Side-chain replacements in a nanobody directed at a DUF503 protein

The target is a DUF503 domain-containing protein from Bacillota, or possibly one domain of it: MITAICNIEIYIYESNSLKDKRKVIKSLMNRIRERYNVSVSETDYNEKWNRAVISVAHVSNSRVLGEQIIDKVIDFIEKDGRVEITNTERMTY

The starting binder is a nanobody (VHH) of 113 residues: QVQLQESGGGLVQAGGSLRLSCAASGNSDALLRAGWYRQAPGKEREFVAAISGGGKTKYADSVKGRFTISRDNAKNTVYLQMNSLKPEDTAVYYCASIGGDYWGQGTQVTVSS

Folding the sequences together gives this model.
Amino acid sequence: MITAICNIEIYIYESNSLKDKRKVIKSLMNRIRERYNVSVSETDYNEKWNRAVISVAHVSNSRVLGEQIIDKVIDFIEKDGRVEITNTERMTY
Amino acid sequence: QVQLQESGGGLVQAGGSLRLSCAASGNSDALLRAGWYRQAPGKEREFVAAISGGGKTKYADSVKGRFTISRDNAKNTVYLQMNSLKPEDTAVYYCASIGGDYWGQGTQVTVSS
């Protein structure tokens, strides 16, 4: 069993409040869930109005598949246009 | 500690151009990811433009095609070239470190009709 995890720190360009951020984050996470077989949650900076950490996890028997799915999620976030990725941290268990 | 300082603001007639500059002191990485925001009296702050660490740019729809953000890494300076200015571009323009908590004090841009 392989668990691939990535912690993805993002900055939201057009946010002026926690309400603004949460609308963007909820939308982004829902779009990720629709496209990829991953668990996704906001896991840090929950109180910050212009930044968040989104954590993504994938479970399978394949390390390569897990890495490929994480790569696709990162690419999807980068193409979204509402946010800037400022850091990524990968882990495999 | 990082300090950001804007310059280049002023009064200009509609259709004119201005070039804003943002310089960082203290931390050479402060403008690695940088942006411009603006705020008109009585309105919320509005995103204008951003430049990423890799040089990719993003613009608000209201300024796309008229404004250009750029960075000079040797001078640790970010620029906003503003062309075809309109009265609705009148605002205080702020430089920001994207992903950091650093903001400049702002520079006034006034576009007369």
């Amino acid at each position: 069993m392989i668990t691939a995890i990535c912690n993805i720190e993002i900055y939201i360009y057009e946010s002026n409040s926690l309400k603004d951020k949460r609308k963007v984050i909820k939308s982004l996470m829902n779009r990720i869930r629709e496209r990829y077989n991953v668990s996704v949650s906001e896991t840090d900076y929950n109180e910050k109005w212009n930044r968040a950490v989104i954590s993504v996890a994938h479970v399978s028997n394949s390390r390569v598949l897990g890495e490929q799915i994480i790569d696709k999620v990162i690419d999807f976030i980068e193409k979204d246009g509402r946010v800037e990725i400022t850091n990524t941290e990968r882990m495999t268990y | 500690q990082v300090q950001l300082q804007e310059s280049g603001g002023g009064l200009v007639q509609a259709g004119g151009s201005l070039r804003l500059s943002c310089a960082a002191s203290g931390n050479s990485d402060a403008l690695l990811r940088a942006g411009w925001y603006r705020q008109a009296p009585g309105k919320e702050r509005e995103f204008v433009a951003a430049i990423s660490g890799g040089g990719k740019t993003k613009y608000a729809d209201s300024v796309k095609g008229r404004f250009t953000i750029s960075r000079d890494n040797a001078k640790n300076t970010v620029y906003l070239q503003m062309n075809s200015l309109k009265p609705e571009d009148t605002a205080v323009y702020y430089c920001a470190s994207i992903g950091g908590d650093y903001w400049g004090q702002g520079t006034q841009v006034t576009v007369s009709s």

The site spans strands and loops of the target. Tyr11 and Tyr13 offer aromatic surface beside a strand carrying Glu84, Ile85 and Thr86, while Glu14 to Asn16, Trp49 to Arg51 and Gly81 lie nearby. Numbering is sequential along each chain and follows no antibody scheme. All structures and binding effects described here are computed predictions, not measurements.

In the starting binder, Ile98 of CDR3 rests against target Tyr11, Tyr13 and Glu84, and Arg33 of CDR1 forms a salt bridge with that glutamate. Ala50 and Lys58 of CDR2 join framework Phe47 around target Tyr13. Framework Tyr37 hydrogen-bonds to target Tyr11 and the Tyr13 backbone, and framework Glu44 and Arg45 bond to target Asn16. Every replacement is made in the binder, on the running best, which is initially this starting design.

Ser52Pro + Lys58Ala + Gly99Ala greatly weakens predicted binding to the target. Alanine cannot reproduce the reach of Lys58, which lies against target Tyr13 and bonds to the Gly81 backbone, and proline may distort CDR2. The variant has no reliable modelled placement, and the effects of its replacements cannot be separated.

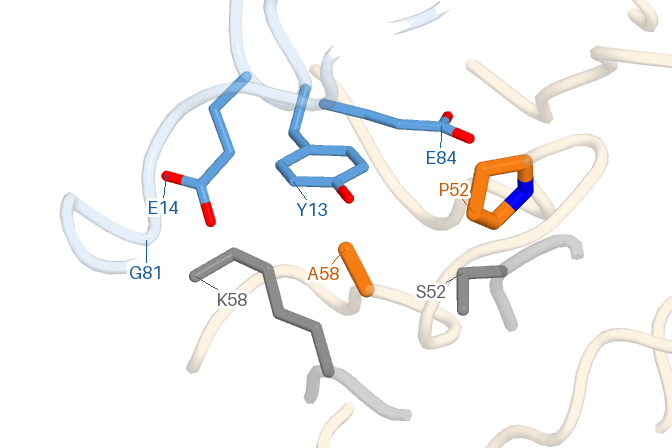
Lys58Ala and Ser52Pro near target Tyr13, Glu14, Gly81 and Glu84, with old side chains gray, new ones orange and target residues blue. Dashes in these pictures mark polar contacts in a single prediction; the text follows the consensus of the predictions, so the two can differ.

Gly100Tyr, when placed in the running best, leaves predicted binding about where it was. Neither glycine nor tyrosine makes a lasting contact with the target from this CDR3 position, so the added ring apparently has little to engage. The starting design is retained.

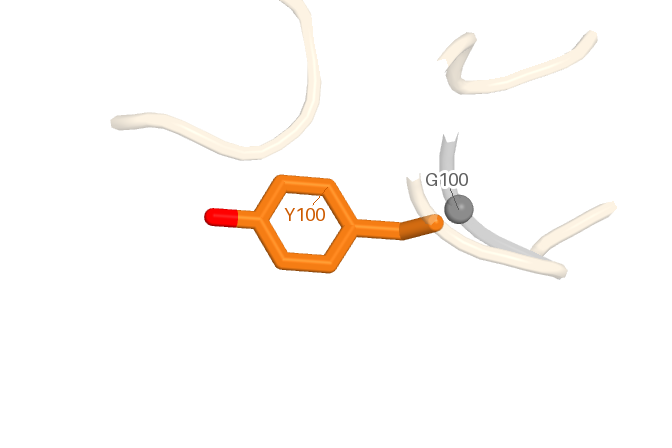
Gly100Tyr, with no target residue close enough to be drawn.

Due to Ile98Phe + Gly100Tyr, the modelled interaction is reinforced, and this variant becomes the running best. Phe98 meets target Tyr11, Tyr13 and Glu84 as isoleucine did, but a flat ring may fit the tyrosines better than a branched chain. It is the likelier source of the gain, since Tyr100 changed little alone and still lacks a steady partner. Elsewhere, binder Arg33 gains a hydrogen bond to the target Ile85 backbone, binder Asp101 bonds to target Asn50, and binder Tyr37 trades its bond to target Tyr11 for packing against Tyr13.

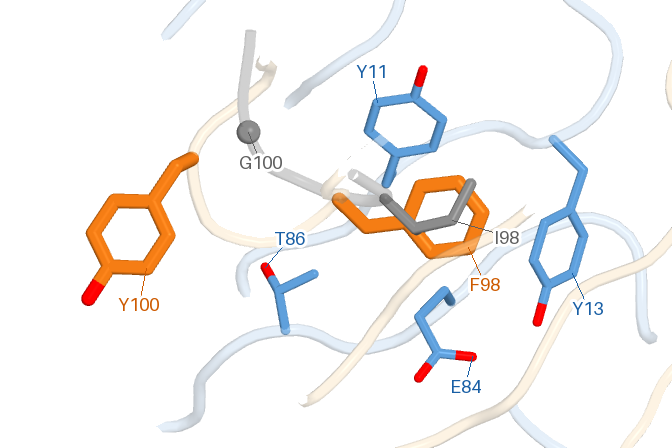
Ile98Phe and Gly100Tyr, with target Tyr11, Tyr13, Glu84 and Thr86.

With Arg33Pro + Gly53Phe + Phe98Trp applied, binding to the target is expected to be sharply reduced, and no dependable complex emerges. Proline removes the salt bridge to target Glu84, phenylalanine adds bulk where Gly53 only grazed that residue, and tryptophan enlarges the ring facing the target tyrosines. Any of these could be responsible.

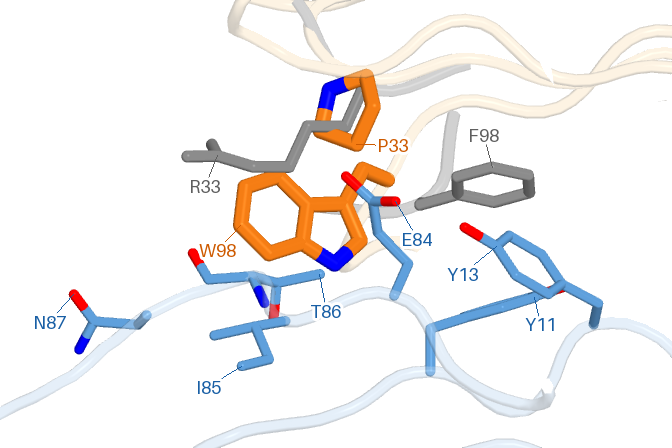
Phe98Trp and Arg33Pro laid onto the earlier design's pose, with target Tyr11, Tyr13 and Glu84 to Asn87.

Ser52Gly + Phe98Leu + Gly99Tyr severely weakens computed binding. In the running best, Ser52 hydrogen-bonds to target Glu84 and Gly99 brushes target Arg51. The variant gives up the serine hydroxyl and the ring at 98 while adding a large side chain at 99. Its position on the target is uncertain, so contacts cannot identify the cause.

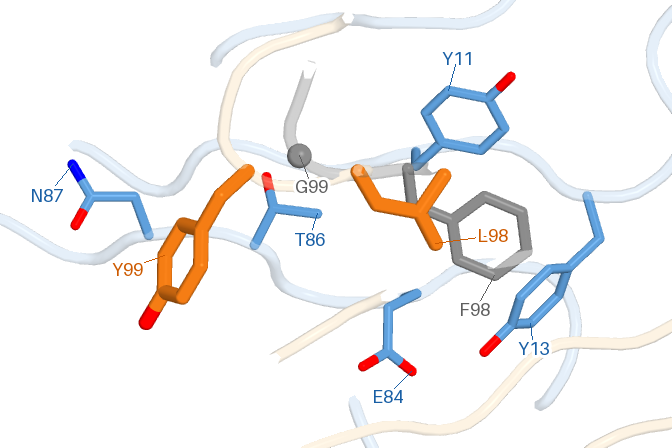
Phe98Leu and Gly99Tyr, with target Tyr11, Tyr13, Glu84, Thr86 and Asn87.

Arg33Glu + Phe98Tyr, when placed in the running best, shifts predicted binding very unfavorably and leaves the bound arrangement unresolved. Glutamate puts a negative charge where arginine paired with target Glu84, making repulsion a plausible cause. The hydroxyl added at 98 may also be hard to accommodate.

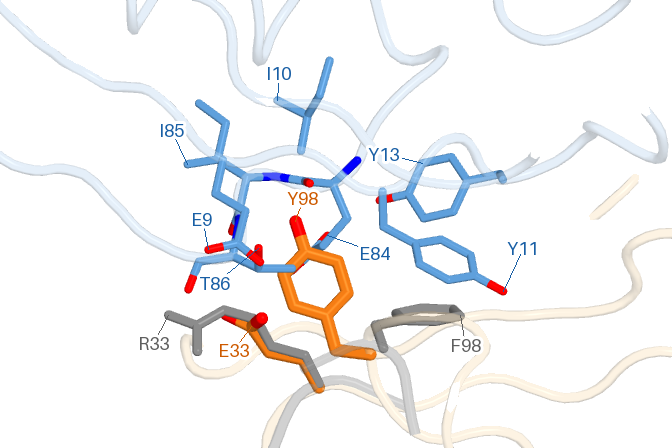
Phe98Tyr and Arg33Glu laid onto the earlier design's pose, with target Glu9 to Tyr11, Tyr13 and Glu84 to Thr86.

Due to Phe98Trp, the modelled interaction is badly undermined, and the binder no longer settles convincingly on the target. The space between target Tyr11, Tyr13 and Glu84 seems to suit a phenyl ring but not the larger indole. Because it acts alone here, this replacement could also account for the loss in the earlier variant containing it.

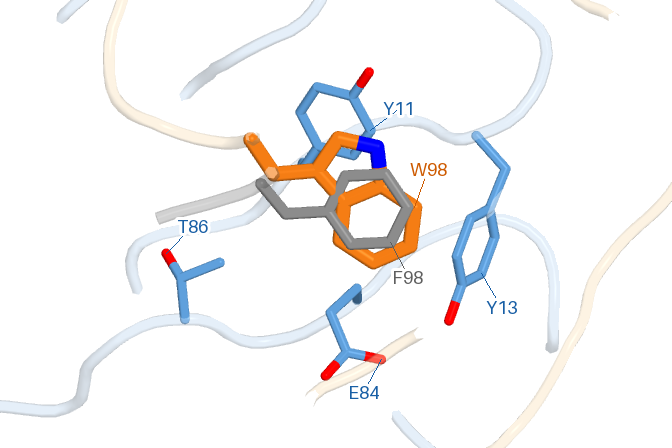
Phe98Trp, with target Tyr11, Tyr13, Glu84 and Thr86.

With Lys58Tyr + Phe98Trp applied, predicted binding is greatly reduced, again without a credible bound structure. The lysine that bonded to the target Gly81 backbone is gone, but tryptophan at 98 is so damaging by itself that little can be learned about position 58.

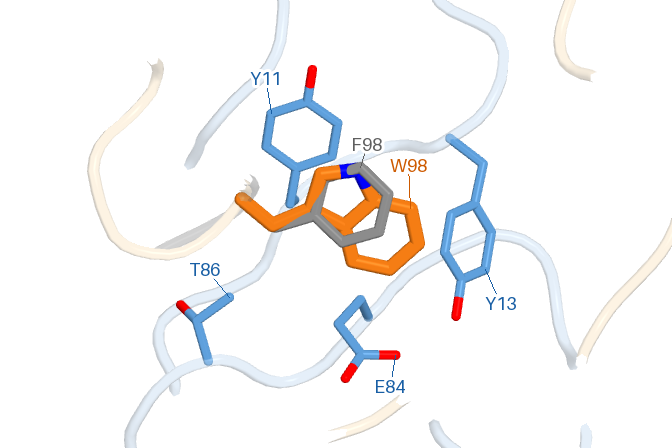
Phe98Trp laid onto the earlier design's pose, with target Tyr11, Tyr13, Glu84 and Thr86.

Arg33Lys + Phe98Arg drastically weakens modelled binding, and no new contacts can be assigned. Lysine keeps the positive charge at 33 but may not engage both target Glu84 and the Ile85 backbone as arginine does. At 98, a flexible charged chain is probably a poor substitute for a nonpolar ring against the target tyrosines.

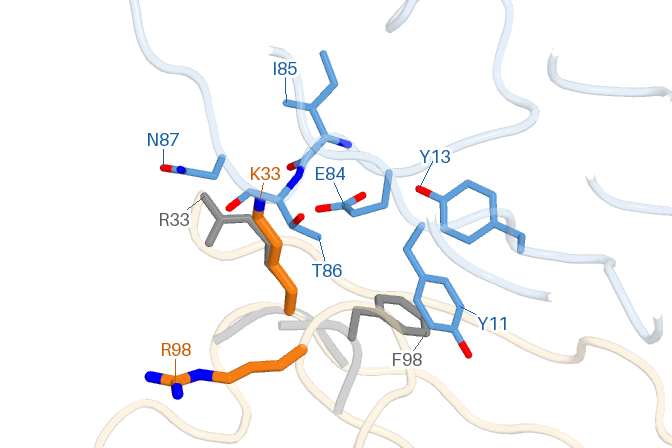
Arg33Lys and Phe98Arg laid onto the earlier design's pose, with target Tyr11, Tyr13 and Glu84 to Asn87.

Arg33Ile + Ser52Ala, when placed in the running best, produces a large unfavorable shift in computed binding. Both original side chains are polar partners of target Glu84, and neither new one can form a hydrogen bond. Covering a carboxylate without such partners is generally costly, although the modelled complex is too uncertain to confirm this explanation.

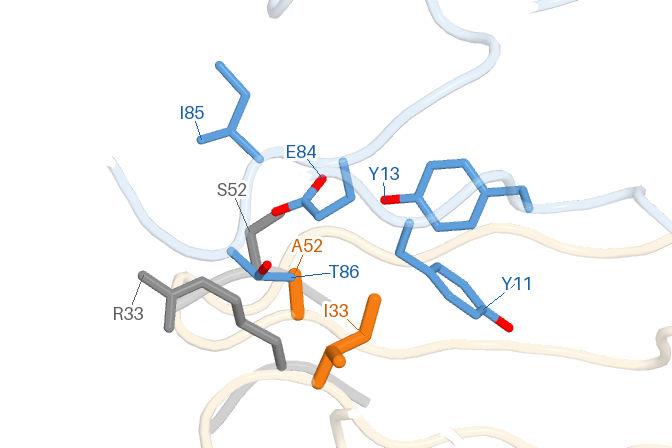
Arg33Ile and Ser52Ala, with target Tyr11, Tyr13 and Glu84 to Thr86.

Due to Ser52His, the predicted interaction is severely undermined, with no well-defined placement on the target. The small hydroxyl that bonded to target Glu84 gives way to an imidazole ring. Histidine can also donate hydrogen bonds, so the difficulty may lie in its size or geometry at this point in CDR2.

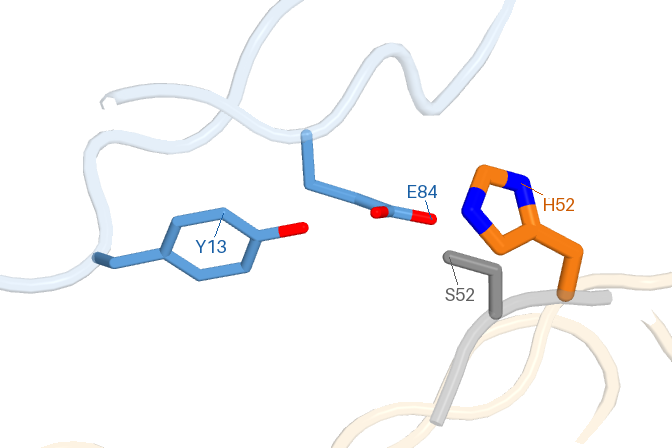
Ser52His, with target Tyr13 and Glu84.

With Gly99Gln applied, binding to the target is predicted to be enhanced. Whereas glycine made only glancing contact with target Arg51, glutamine hydrogen-bonds to the backbone of target Thr86. Its flexible, polar side chain appears to extend the binder's hold along that strand. Gln99 joins Phe98 and Tyr100 in the running best.

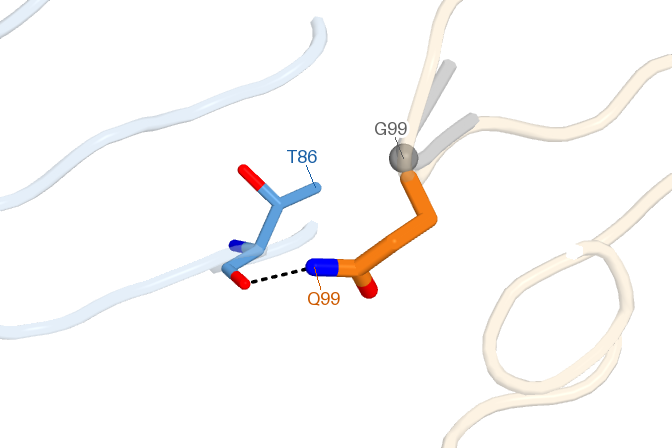
Gly99Gln, with target Thr86.

Arg33Asn + Phe98Tyr greatly weakens predicted binding and yields no trustworthy complex. Asparagine is neutral and short, and may not span target Glu84 to Thr86 as arginine does. Tyrosine at 98 again accompanies a large loss, but again alongside a change at 33, so its share is unknown.

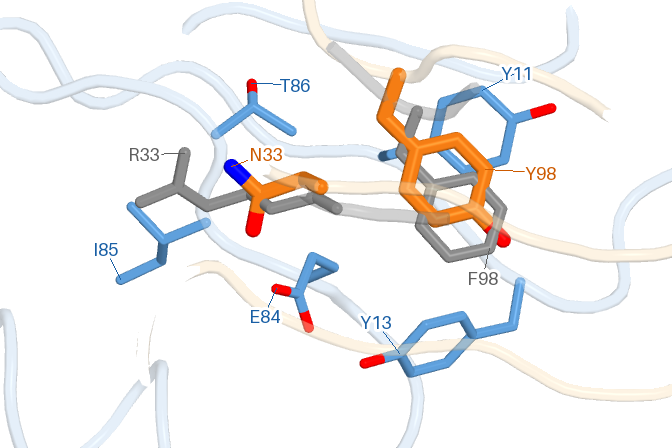
Phe98Tyr and Arg33Asn, with target Tyr11, Tyr13 and Glu84 to Thr86.

Arg33Met + Lys58His, when placed in the running best, shifts modelled binding far in the unfavorable direction. Methionine retains much of arginine's length but cannot donate hydrogen bonds to target Glu84 or Ile85, and histidine may fall short of target Gly81. Both readings are tentative because the variant's orientation is undetermined.

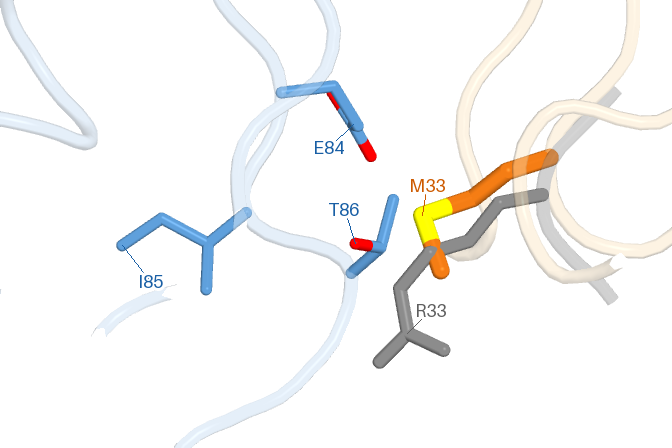
Arg33Met, with target Glu84, Ile85 and Thr86.

Due to Arg33His + Ala50Leu + Ser52Gly, the computed interaction is reinforced, and all three replacements enter the running best. His33 preserves the packing against target Glu84 and Thr86 and the bond to the Ile85 backbone, while a hydrogen bond to Glu84 takes the place of the salt bridge. Binder Leu50 meets target Tyr13 as alanine did, probably with more nonpolar surface. Gly52 only skims target Glu84, so the serine's hydrogen bond is dispensable in this setting. Binder Asp101 gains a bond to target Tyr11, and binder Gln99 loses its bond to target Thr86. No single replacement can be credited.

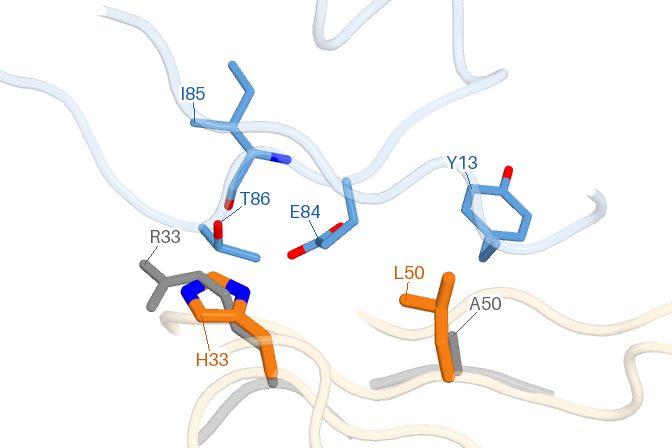
Arg33His and Ala50Leu, with target Tyr13 and Glu84 to Thr86.

With Asp101Gln applied, binding is expected to be reduced. Aspartate hydrogen-bonds to target Tyr11 and Asn50, whereas glutamine merely lies against Tyr11 and Arg51, suggesting that the short carboxylate is the better-placed acceptor. Binder Arg45 also loses its side-chain bonds to target Asn16 and the Ser15 backbone, along with its contact with Trp49, so the disturbance reaches the framework.

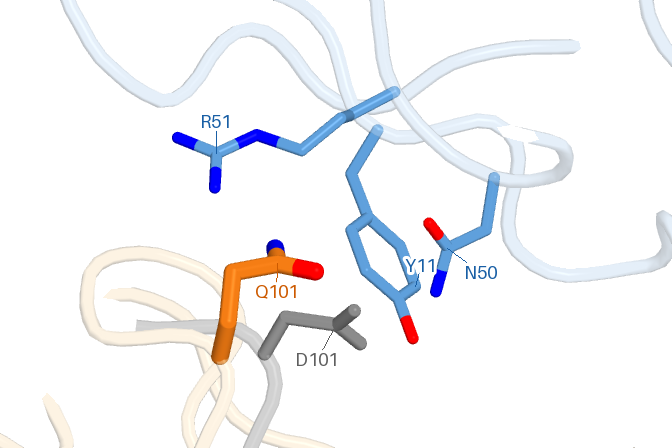
Asp101Gln, with target Tyr11, Asn50 and Arg51.

His33Tyr + Phe98Asp + Tyr100His sharply weakens predicted binding, leaving no reliable binding geometry. Aspartate at 98 removes the ring and would bring a negative charge near target Glu84, while tyrosine at 33 may crowd the same strand. Binder Tyr100 had only marginal contact with target Arg51, so its replacement may matter less.

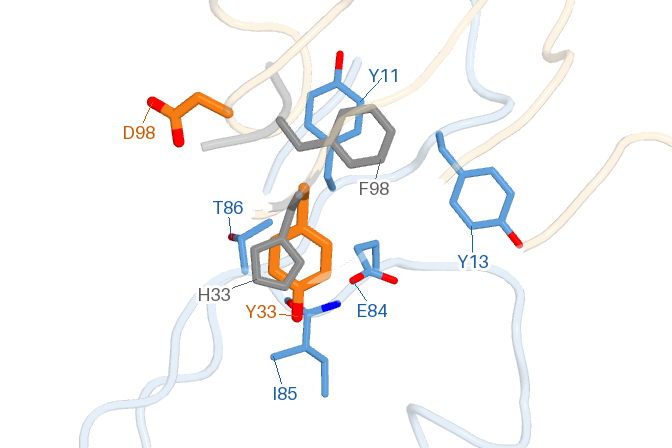
His33Tyr and Phe98Asp laid onto the earlier design's pose, with target Tyr11, Tyr13 and Glu84 to Thr86.

Gly53Asp + Phe98Ile, when placed in the running best, unfavorably shifts computed binding. Ile98 touches target Tyr11 and bonds through its own backbone to target Arg51, but no longer packs against Tyr13 or Glu84. Asp53, like glycine, scarcely reaches target Glu84. Binder Leu50 now contacts that glutamate, binder Lys58 forms a salt bridge with it, and binder Tyr37 bonds to target Tyr11. However, binder His33, Lys58 and Asp101 lose their bonds to target Ile85, Gly81 and Tyr11, respectively. The missing ring plausibly explains the decline, although the added negative charge may contribute.

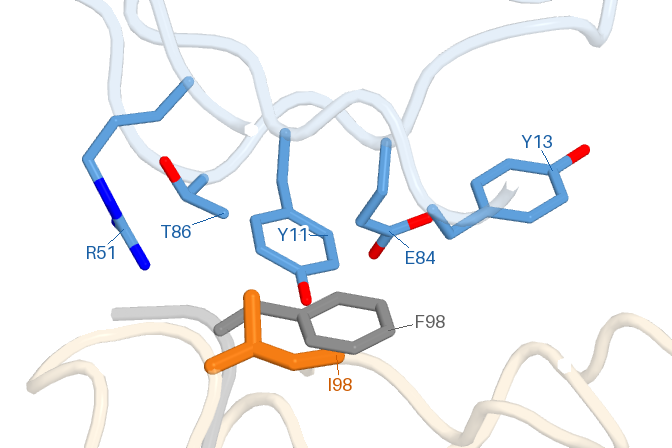
Phe98Ile, with target Tyr11, Tyr13, Arg51, Glu84 and Thr86.

The best design overall carries Arg33His + Ala50Leu + Ser52Gly + Ile98Phe + Gly99Gln + Gly100Tyr. It is predicted to bind far better than the starting design, and its interface is modelled with confidence.

Its sequence is: QVQLQESGGGLVQAGGSLRLSCAASGNSDALLHAGWYRQAPGKEREFVALIGGGGKTKYADSVKGRFTISRDNAKNTVYLQMNSLKPEDTAVYYCASFQYDYWGQGTQVTVSS

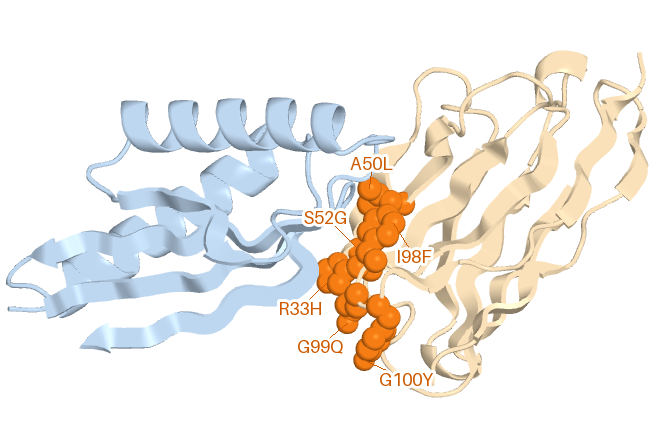
The whole final complex, with the target pale blue, the binder pale orange and side chains that differ from the start as orange spheres.

The predictions favor a binder that covers target Tyr11 and Tyr13 while supplying hydrogen bonds to the strand from Glu84 to Thr86. Phenylalanine is the preferred residue at binder position 98. Position 33 calls for a donor that reaches both target Glu84 and the Ile85 backbone, either arginine or histidine accompanied by Leu50 and Gly52. The binder also does best with a nonpolar side chain at 50, a small residue at 52, glutamine at 99 and aspartate at 101, although in the final model Gln99 bonds to target Arg51 through its own backbone. Tyrosine at 100 adds little alone. Binder Tyr37 and Phe47 against target Tyr13, Arg45 at target Ser15, Asn16 and Trp49, and Lys58 at target Gly81 complete the interface, though none is varied in isolation.

The clearest replacements to avoid are Phe98Trp, Ser52His and, less severely, Asp101Gln, each of which lowers predicted binding by itself. Charged, aliphatic or tyrosine side chains at 98, and every residue tried at 33 other than arginine and histidine, also appear disfavored, but that evidence comes only from combined replacements.